Single-residue variants of a minibinder against a bacterial methyltransferase DNA binding domain protein

The target was a bacterial methylated-DNA-[protein]-cysteine S-methyltransferase DNA binding domain-containing protein.

Target sequence: MTDLDTLIRRAWPVLREAIRMGRTVTYTELAGRGGPPLNRRHLHRQLLIPLSARCRRAGLPDLSSLVVRKDTGQPGGGWHAMEPGAGPDPDRAWAEALERCLAFEWPREVPPALLGEGDGD

Starting minibinder: MIVGDYDVAVIRQASPDFYLVRVRRRGSTRSADANYLKYNARRDRITIVAGKRVSPREQRAIRELARRL

Predicted complex (target, then binder):
């Protein structure tokens, strides 16, 4: 059983390099470059949905916006479900989230706010 | 980057042929004024992701920036 903190720690180097280069990363690249070795469905459920929630709670840009399908260059349909406030233009919501994520000054190490924190007090 | 009347930003996608591009009038900070576009460099094709119809001047600005990718 792999916990969320472990998945986030594995994903972080891949995501940070993508940010540094001003790029998105595909699901396959995330899994293949030392991130969690999971297919797209499992990456979505086990990593991206809960990571998005942690980013929102921490007031940080949504790192899940970085991960896209190779064929479309956009997230799978599940990303739009993670963004309940997207309203009538979910593609704009995604594009804006990605832009904020790439413009933000991220620390070198995985942000502590994304790790080890339960929902309770 | 400024190209004529437009502020154009390119996000390089992990796929070598697909780029996300934001085009907004120079000086504007309004989210609603931005067109977000997908640019397929292999086929030289622009597809709207979010926003209004892209004018010929906007298309030229995108392609000019894309030549530098």
């Amino acid at each position: 059983m792999t916990d969320l903190d472990t998945l986030i720690r594995r994903a972080w180097p891949v995501l940070r390099e993508a940010i540094r280069m001003g790029r998105t990363v595909t699901y396959t690249e995330l899994a293949g470059r030392g991130g969690p070795p999971l297919n797209r469905r499992h990456l979505h459920r086990q990593l991206l949905i809960p990571l998005s929630a942690r980013c929102r709670r921490a007031g940080l840009p949504d790192l899940s916006s970085l991960v896209v399908r190779k064929d479309t260059g956009q997230p799978g349909g599940g990303w739009h479900a993670m963004e309940p406030g997207a309203g009538p233009d979910p593609d704009r919501a995604w594009a804006e989230a990605l832009e904020r994520c790439l413009a933000f000054e991220w620390p070198r190490e995985v942000p502590p706010a994304l790790l080890g924190e339960g929902d309770g007090d | 980057m400024i190209v004529g009347d437009y502020d154009v930003a390119v996000i390089r996608q992990a796929s070598p042929d697909f780029y996300l591009v934001r085009v907004r009038r120079r000086g504007s900070t309004r989210s609603a004024d931005a067109n977000y576009l997908k640019y397929n460099a292999r086929r030289d094709r622009i597809t709207i992701v979010a926003g209004k119809r892209v004018s010929p001047r906007e298309q030229r600005a995108i392609r000019e920036l894309a030549r530098r990718l």

All structures and effects on binding described here were computed by prediction, and none was measured in a laboratory.

1. Swapping Y to L at position 36, in the binder's fourth strand, gave a predicted loss against the starting design. Leucine removed the aromatic ring and its hydroxyl, but neither design could be placed reliably on the target, so no contact explained the result. The start remained the working design.

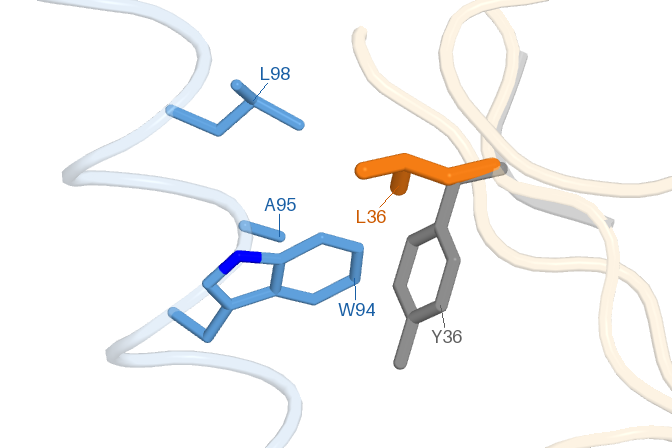
Y to L at position 36 near target W94, A95 and L98, with the old binder laid onto the new pose, the old side chain gray, the new one orange and target residues blue. In every panel, a dashed line is a polar contact in that particular model; the discussion ignores those that don't recur across predictions.

2. The variant with K to Y at position 38 ranked lower than the working design and was set aside. A flexible, positive side chain on the fourth strand had become a neutral aromatic one. The binder's placement was uncertain with either residue, leaving the cause open.

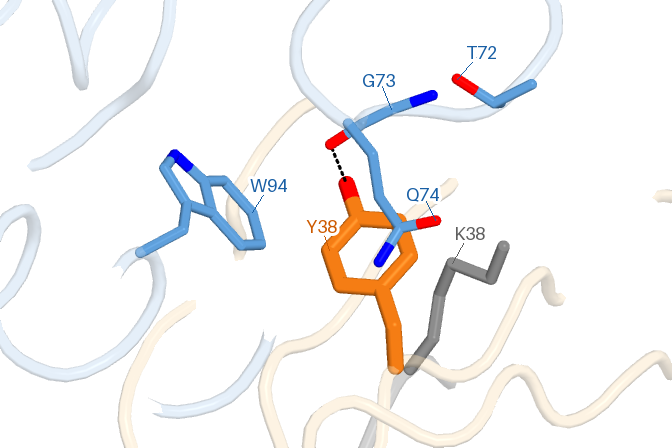
K to Y at position 38, with target T72, G73, Q74 and W94.

3. Predicted binding was weaker after the swap of A to Y at position 50. This put a bulky ring in place of a methyl group on the fifth strand, again without a dependable model of the complex to interpret. Alanine was retained.

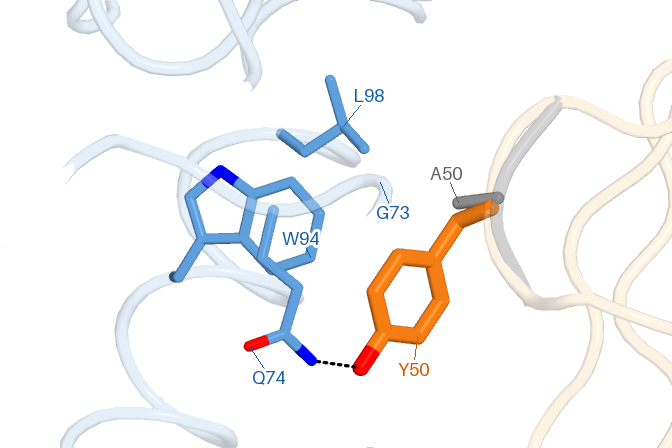
A to Y at position 50 near target G73, Q74, W94 and L98, with the old binder laid onto the new pose.

4. The swap of S to N at position 15, in a binder loop, produced a large predicted gain. The binder now took up a well-defined position, with its N15 lying against target K70 and hydrogen bonding to that residue's backbone. The asparagine amide reaches farther than a serine hydroxyl, which may have let it anchor the binder loop to the target loop. This variant became the working design.

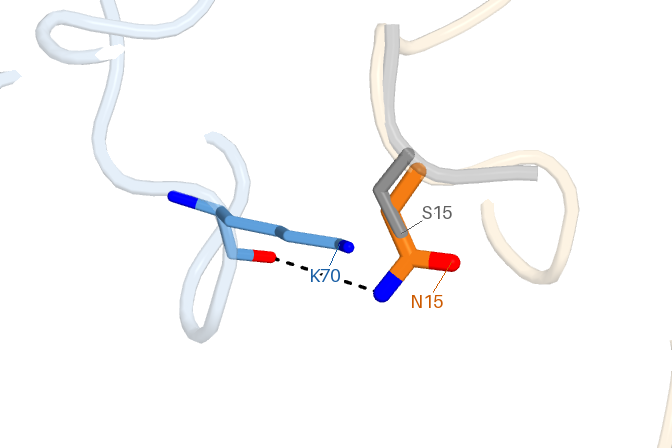
S to N at position 15, with target K70.

5. Changing F to L at position 18, in the third strand, was predicted to be helpful, and the swap was carried forward. Phenylalanine had only grazed target K70 and D71, whereas leucine made similarly faint contact extending to T72 and G73. The smaller, more flexible side chain may have fitted this target loop more easily, although such light contacts offered limited evidence.

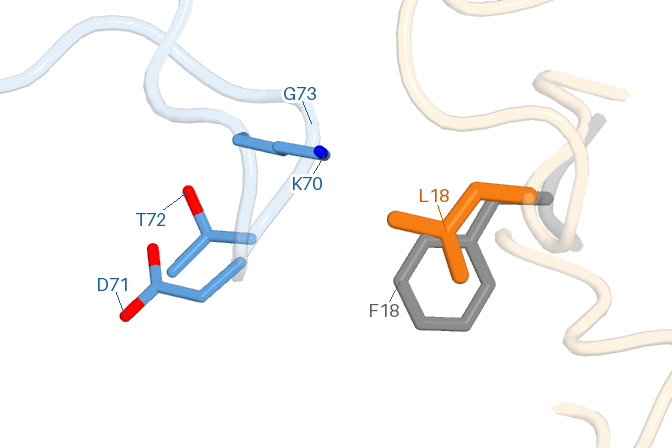
F to L at position 18, with target K70, D71, T72 and G73.

6. The swap of R to E at position 22 was predicted to destabilize the complex severely. Binder R22, on the third strand, had rested against E99 of a target helix and formed a salt bridge with it. With glutamate, the binder no longer had a reliable placement, plausibly because an attraction had become a repulsion between negative charges. Arginine stayed.

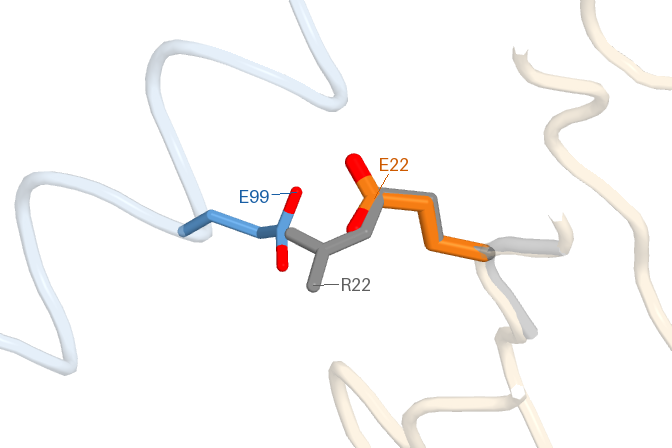
R to E at position 22 near target E99, with the variant laid onto the earlier design's pose.

7. Predicted binding was essentially unchanged by I to V at position 48. Neither residue made lasting contact with the target from this fifth-strand site, consistent with the loss of one carbon mattering little. The working design kept isoleucine.

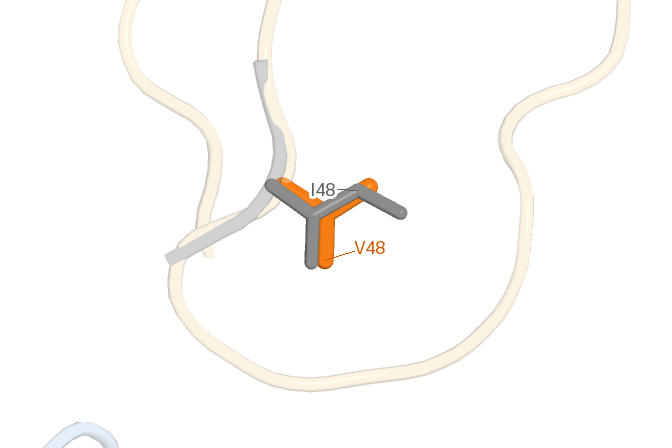
I to V at position 48, with no target residue near enough to be drawn.

8. The swap of A to V at position 34 was predicted to be harmless, but it offered no advantage and was not adopted. This loop residue hydrogen bonded to target R92 through its backbone in both designs, which probably explained the tolerance for a larger side chain. Binder V49 also came into contact with target D91, without evident benefit.

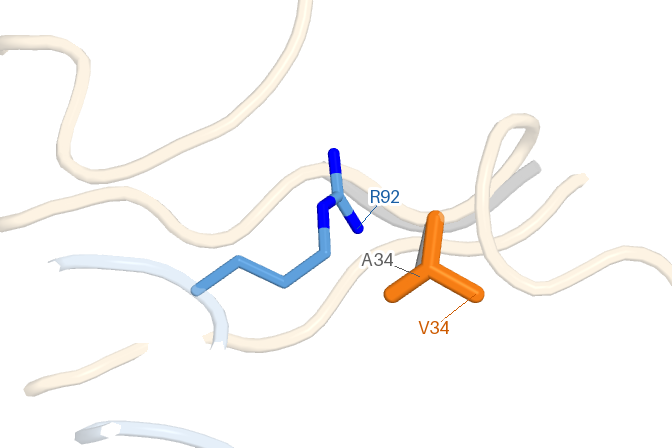
A to V at position 34, with target R92.

9. With N to I at position 15, the variant ranked lower than the working design. Isoleucine still lay against target K70, but its hydrocarbon side chain could not supply the hydrogen bond to the K70 backbone. A new backbone hydrogen bond between binder R12 and target G22 apparently did not compensate. Asparagine was kept, and the comparison suggested that its polar group mattered beyond filling space.

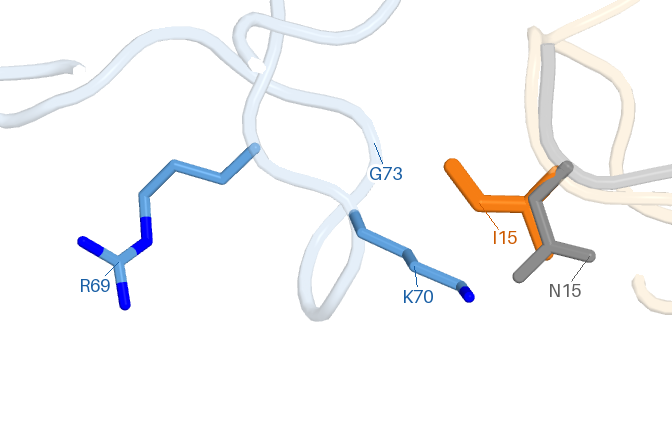
N to I at position 15, with target R69, K70 and G73.

10. A large predicted loss followed the swap of Y to K at position 36. In the working design, tyrosine lay across A95, E96 and E99 of the target helix and hydrogen bonded to E99, whereas the lysine variant could not be positioned with confidence. Although a positive charge might seem suited to those glutamates, the broad ring and its hydroxyl appeared to serve this surface better. Tyrosine remained.

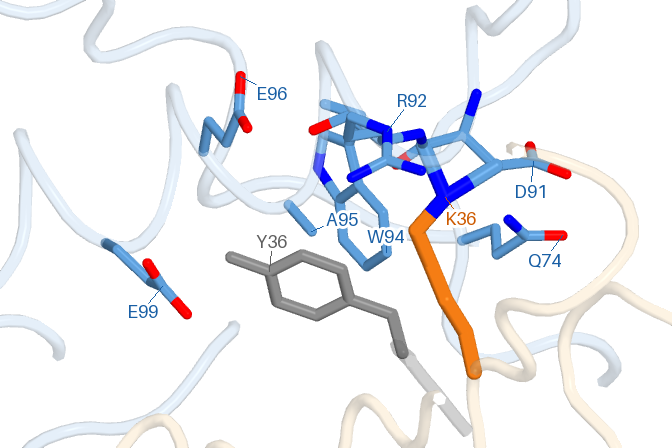
Y to K at position 36, with target residues including W94, A95, E96 and E99.

11. Predicted binding was stronger with E to V at position 58, and this variant became the working design. The site lay in the binder's helix, and neither residue touched the target consistently. Elsewhere, binder L18 settled against target T72 and binder V49 against target D91, while binder I11 left target L98 and binder R12 lost its backbone hydrogen bond with target T24. The swap may have altered how the binder sat, but these mixed changes did not clearly explain the gain.

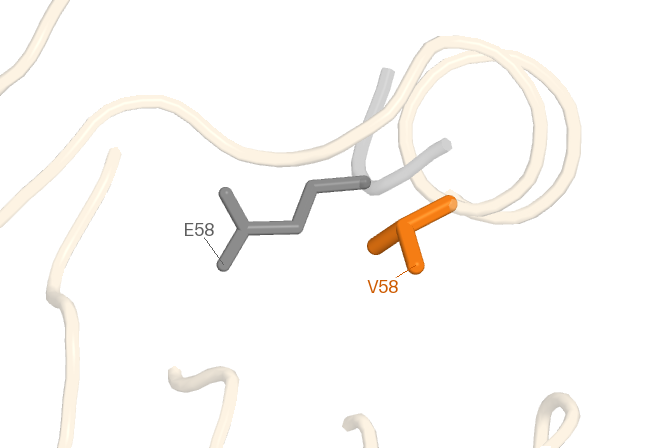
E to V at position 58, with no target residue near enough to be drawn.

12. Changing A to D at position 14 was predicted to be very harmful, and the swap was dropped. Aspartate preserved this loop residue's backbone hydrogen bond to target T24 and its contact with V25, but also reached target T26 and E29. Its carboxylate thus sat near that of E29, a likely source of repulsion. Neighbouring binder Q13 also lost its hydrogen bond to target T24.

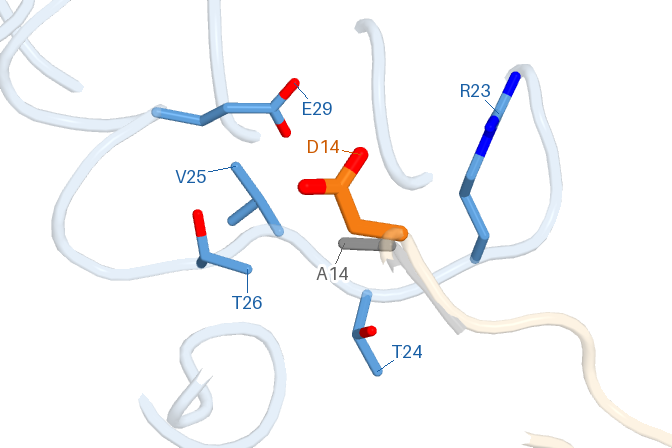
A to D at position 14, with target R23, T24, V25, T26 and E29.

13. The variant carrying I to L at position 11, in the second strand, ranked lower. Isoleucine had leaned on target E99, whereas leucine met target L102 instead, and binder S31 gained contact with target E96. Because the two side chains are equal in size, shape or isoleucine's greater preference for strands probably made the difference. Isoleucine was retained.

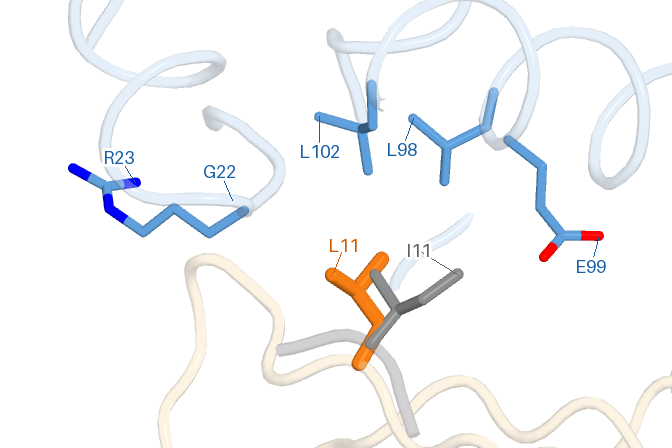
I to L at position 11, with target G22, R23, L98, E99 and L102.

14. Predicted binding was much weaker after L to V at position 18. Leucine had rested on target T72, but the shorter valine had no persistent contact with the target. Binder N15 lost both its hydrogen bond and its packing with target K70, and binder Q13 no longer lay against target G73, although binder A14 gained packing with target T24. Shortening this side chain seemed to loosen the hold on the surrounding target loop, and leucine stayed.

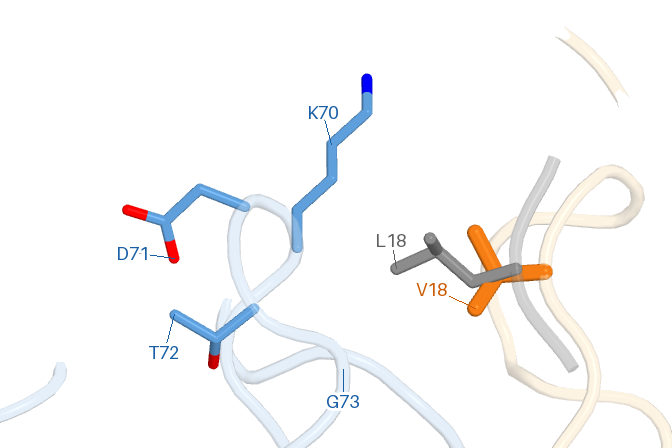
L to V at position 18, with target K70, D71, T72 and G73.

15. The swap of L to K at position 18 ranked far lower than the working design and was not kept. Lysine traded the packing against target T72 for a hydrogen bond to the backbone of target D71, and binder N15 again lost its hold on target K70. Taken with the phenylalanine and valine results, this suggested that a medium-sized nonpolar side chain with leucine's reach fitted best.

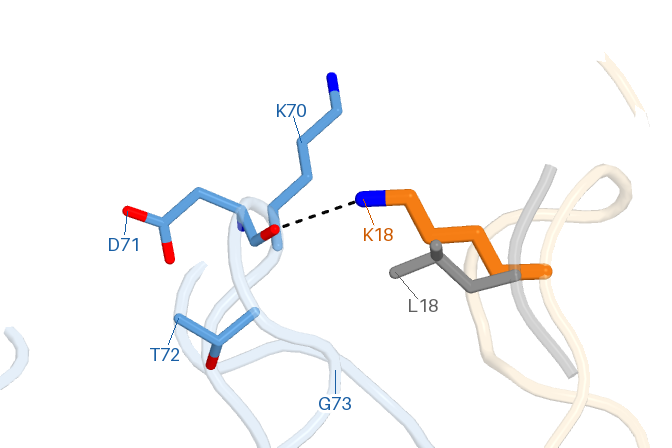
L to K at position 18, with target K70, D71, T72 and G73.

16. Swapping R to H at position 22 gave a predicted loss, leaving the working design unchanged. Histidine, shorter and mostly neutral, still touched target E99 but made no salt bridge, and binder R24 formed one with E99 instead. Binder I11 shifted from target E99 to R23, binder R12 regained its backbone bond with target T24, and binder A14 lost its hydrogen bond to target T24 and packing with V25. The substitute salt bridge apparently did not make up for the loss of arginine.

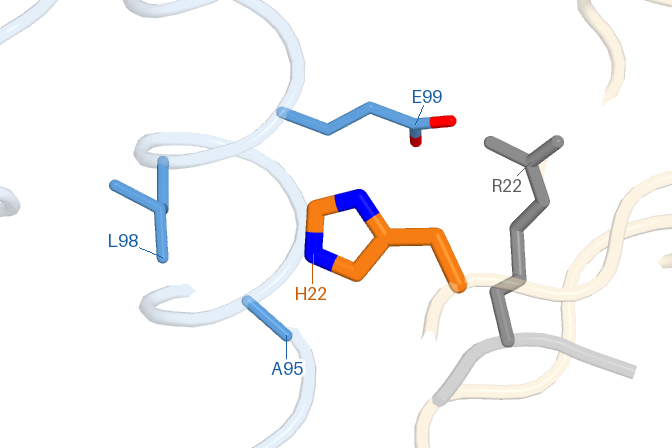
R to H at position 22, with target A95, L98 and E99.

17. The swap of R to E at position 22, now made in the working design containing V58, was predicted to destabilize the complex greatly. As in variant 6, arginine's packing and salt bridge with target E99 gave way to an uncertain placement, again consistent with charge repulsion. The swap was discarded.

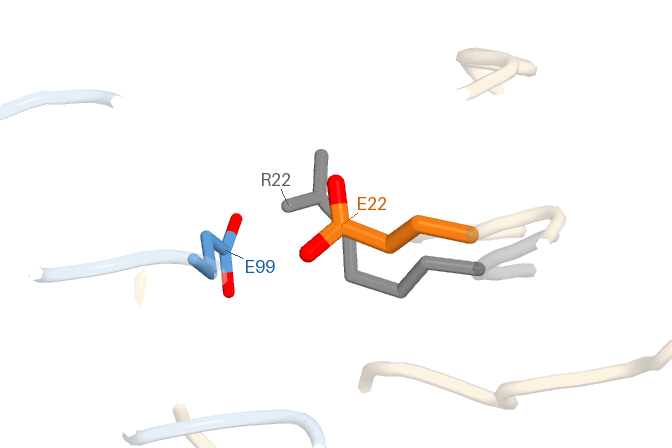
R to E at position 22, with target E99.

The best design overall combined S to N at position 15, F to L at position 18 and E to V at position 58. It ranked far higher than the start, and its interface was predicted with confidence.

Final minibinder: MIVGDYDVAVIRQANPDLYLVRVRRRGSTRSADANYLKYNARRDRITIVAGKRVSPRVQRAIRELARRL

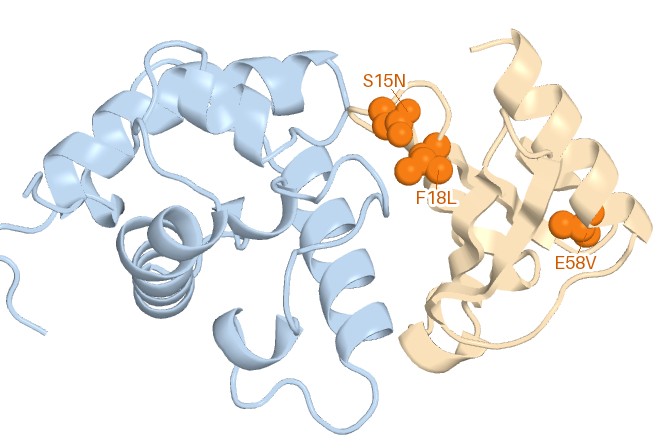
The whole final complex, with the target pale blue, the binder pale orange and the side chains that differ from the start as orange spheres.

The predictions favored a binder that engaged both the target's loops and its helical surface around E99. At the target loop spanning K70 to G73, they favored asparagine at binder position 15 for its hydrogen bond to the backbone, and leucine at 18 over phenylalanine, valine or lysine. Binder Q13 and K38 also hydrogen bonded to this loop's backbone, while small, uncharged A14 suited target T24 and V25.

On the target helix, the preferred binder residues were positively charged arginine at 22, aromatic, hydrogen-bonding tyrosine at 36 and branched isoleucine at 11, all meeting target E99. Binder L20, V49 and A50 added packing against target W94, D91 and R92, respectively, and valine was preferred to glutamate at binder position 58 for reasons that remained unclear. The predictions weighed most heavily against acidic residues at binder positions 14 and 22, facing target E29 and E99, against lysine at 36, and against valine or lysine at 18.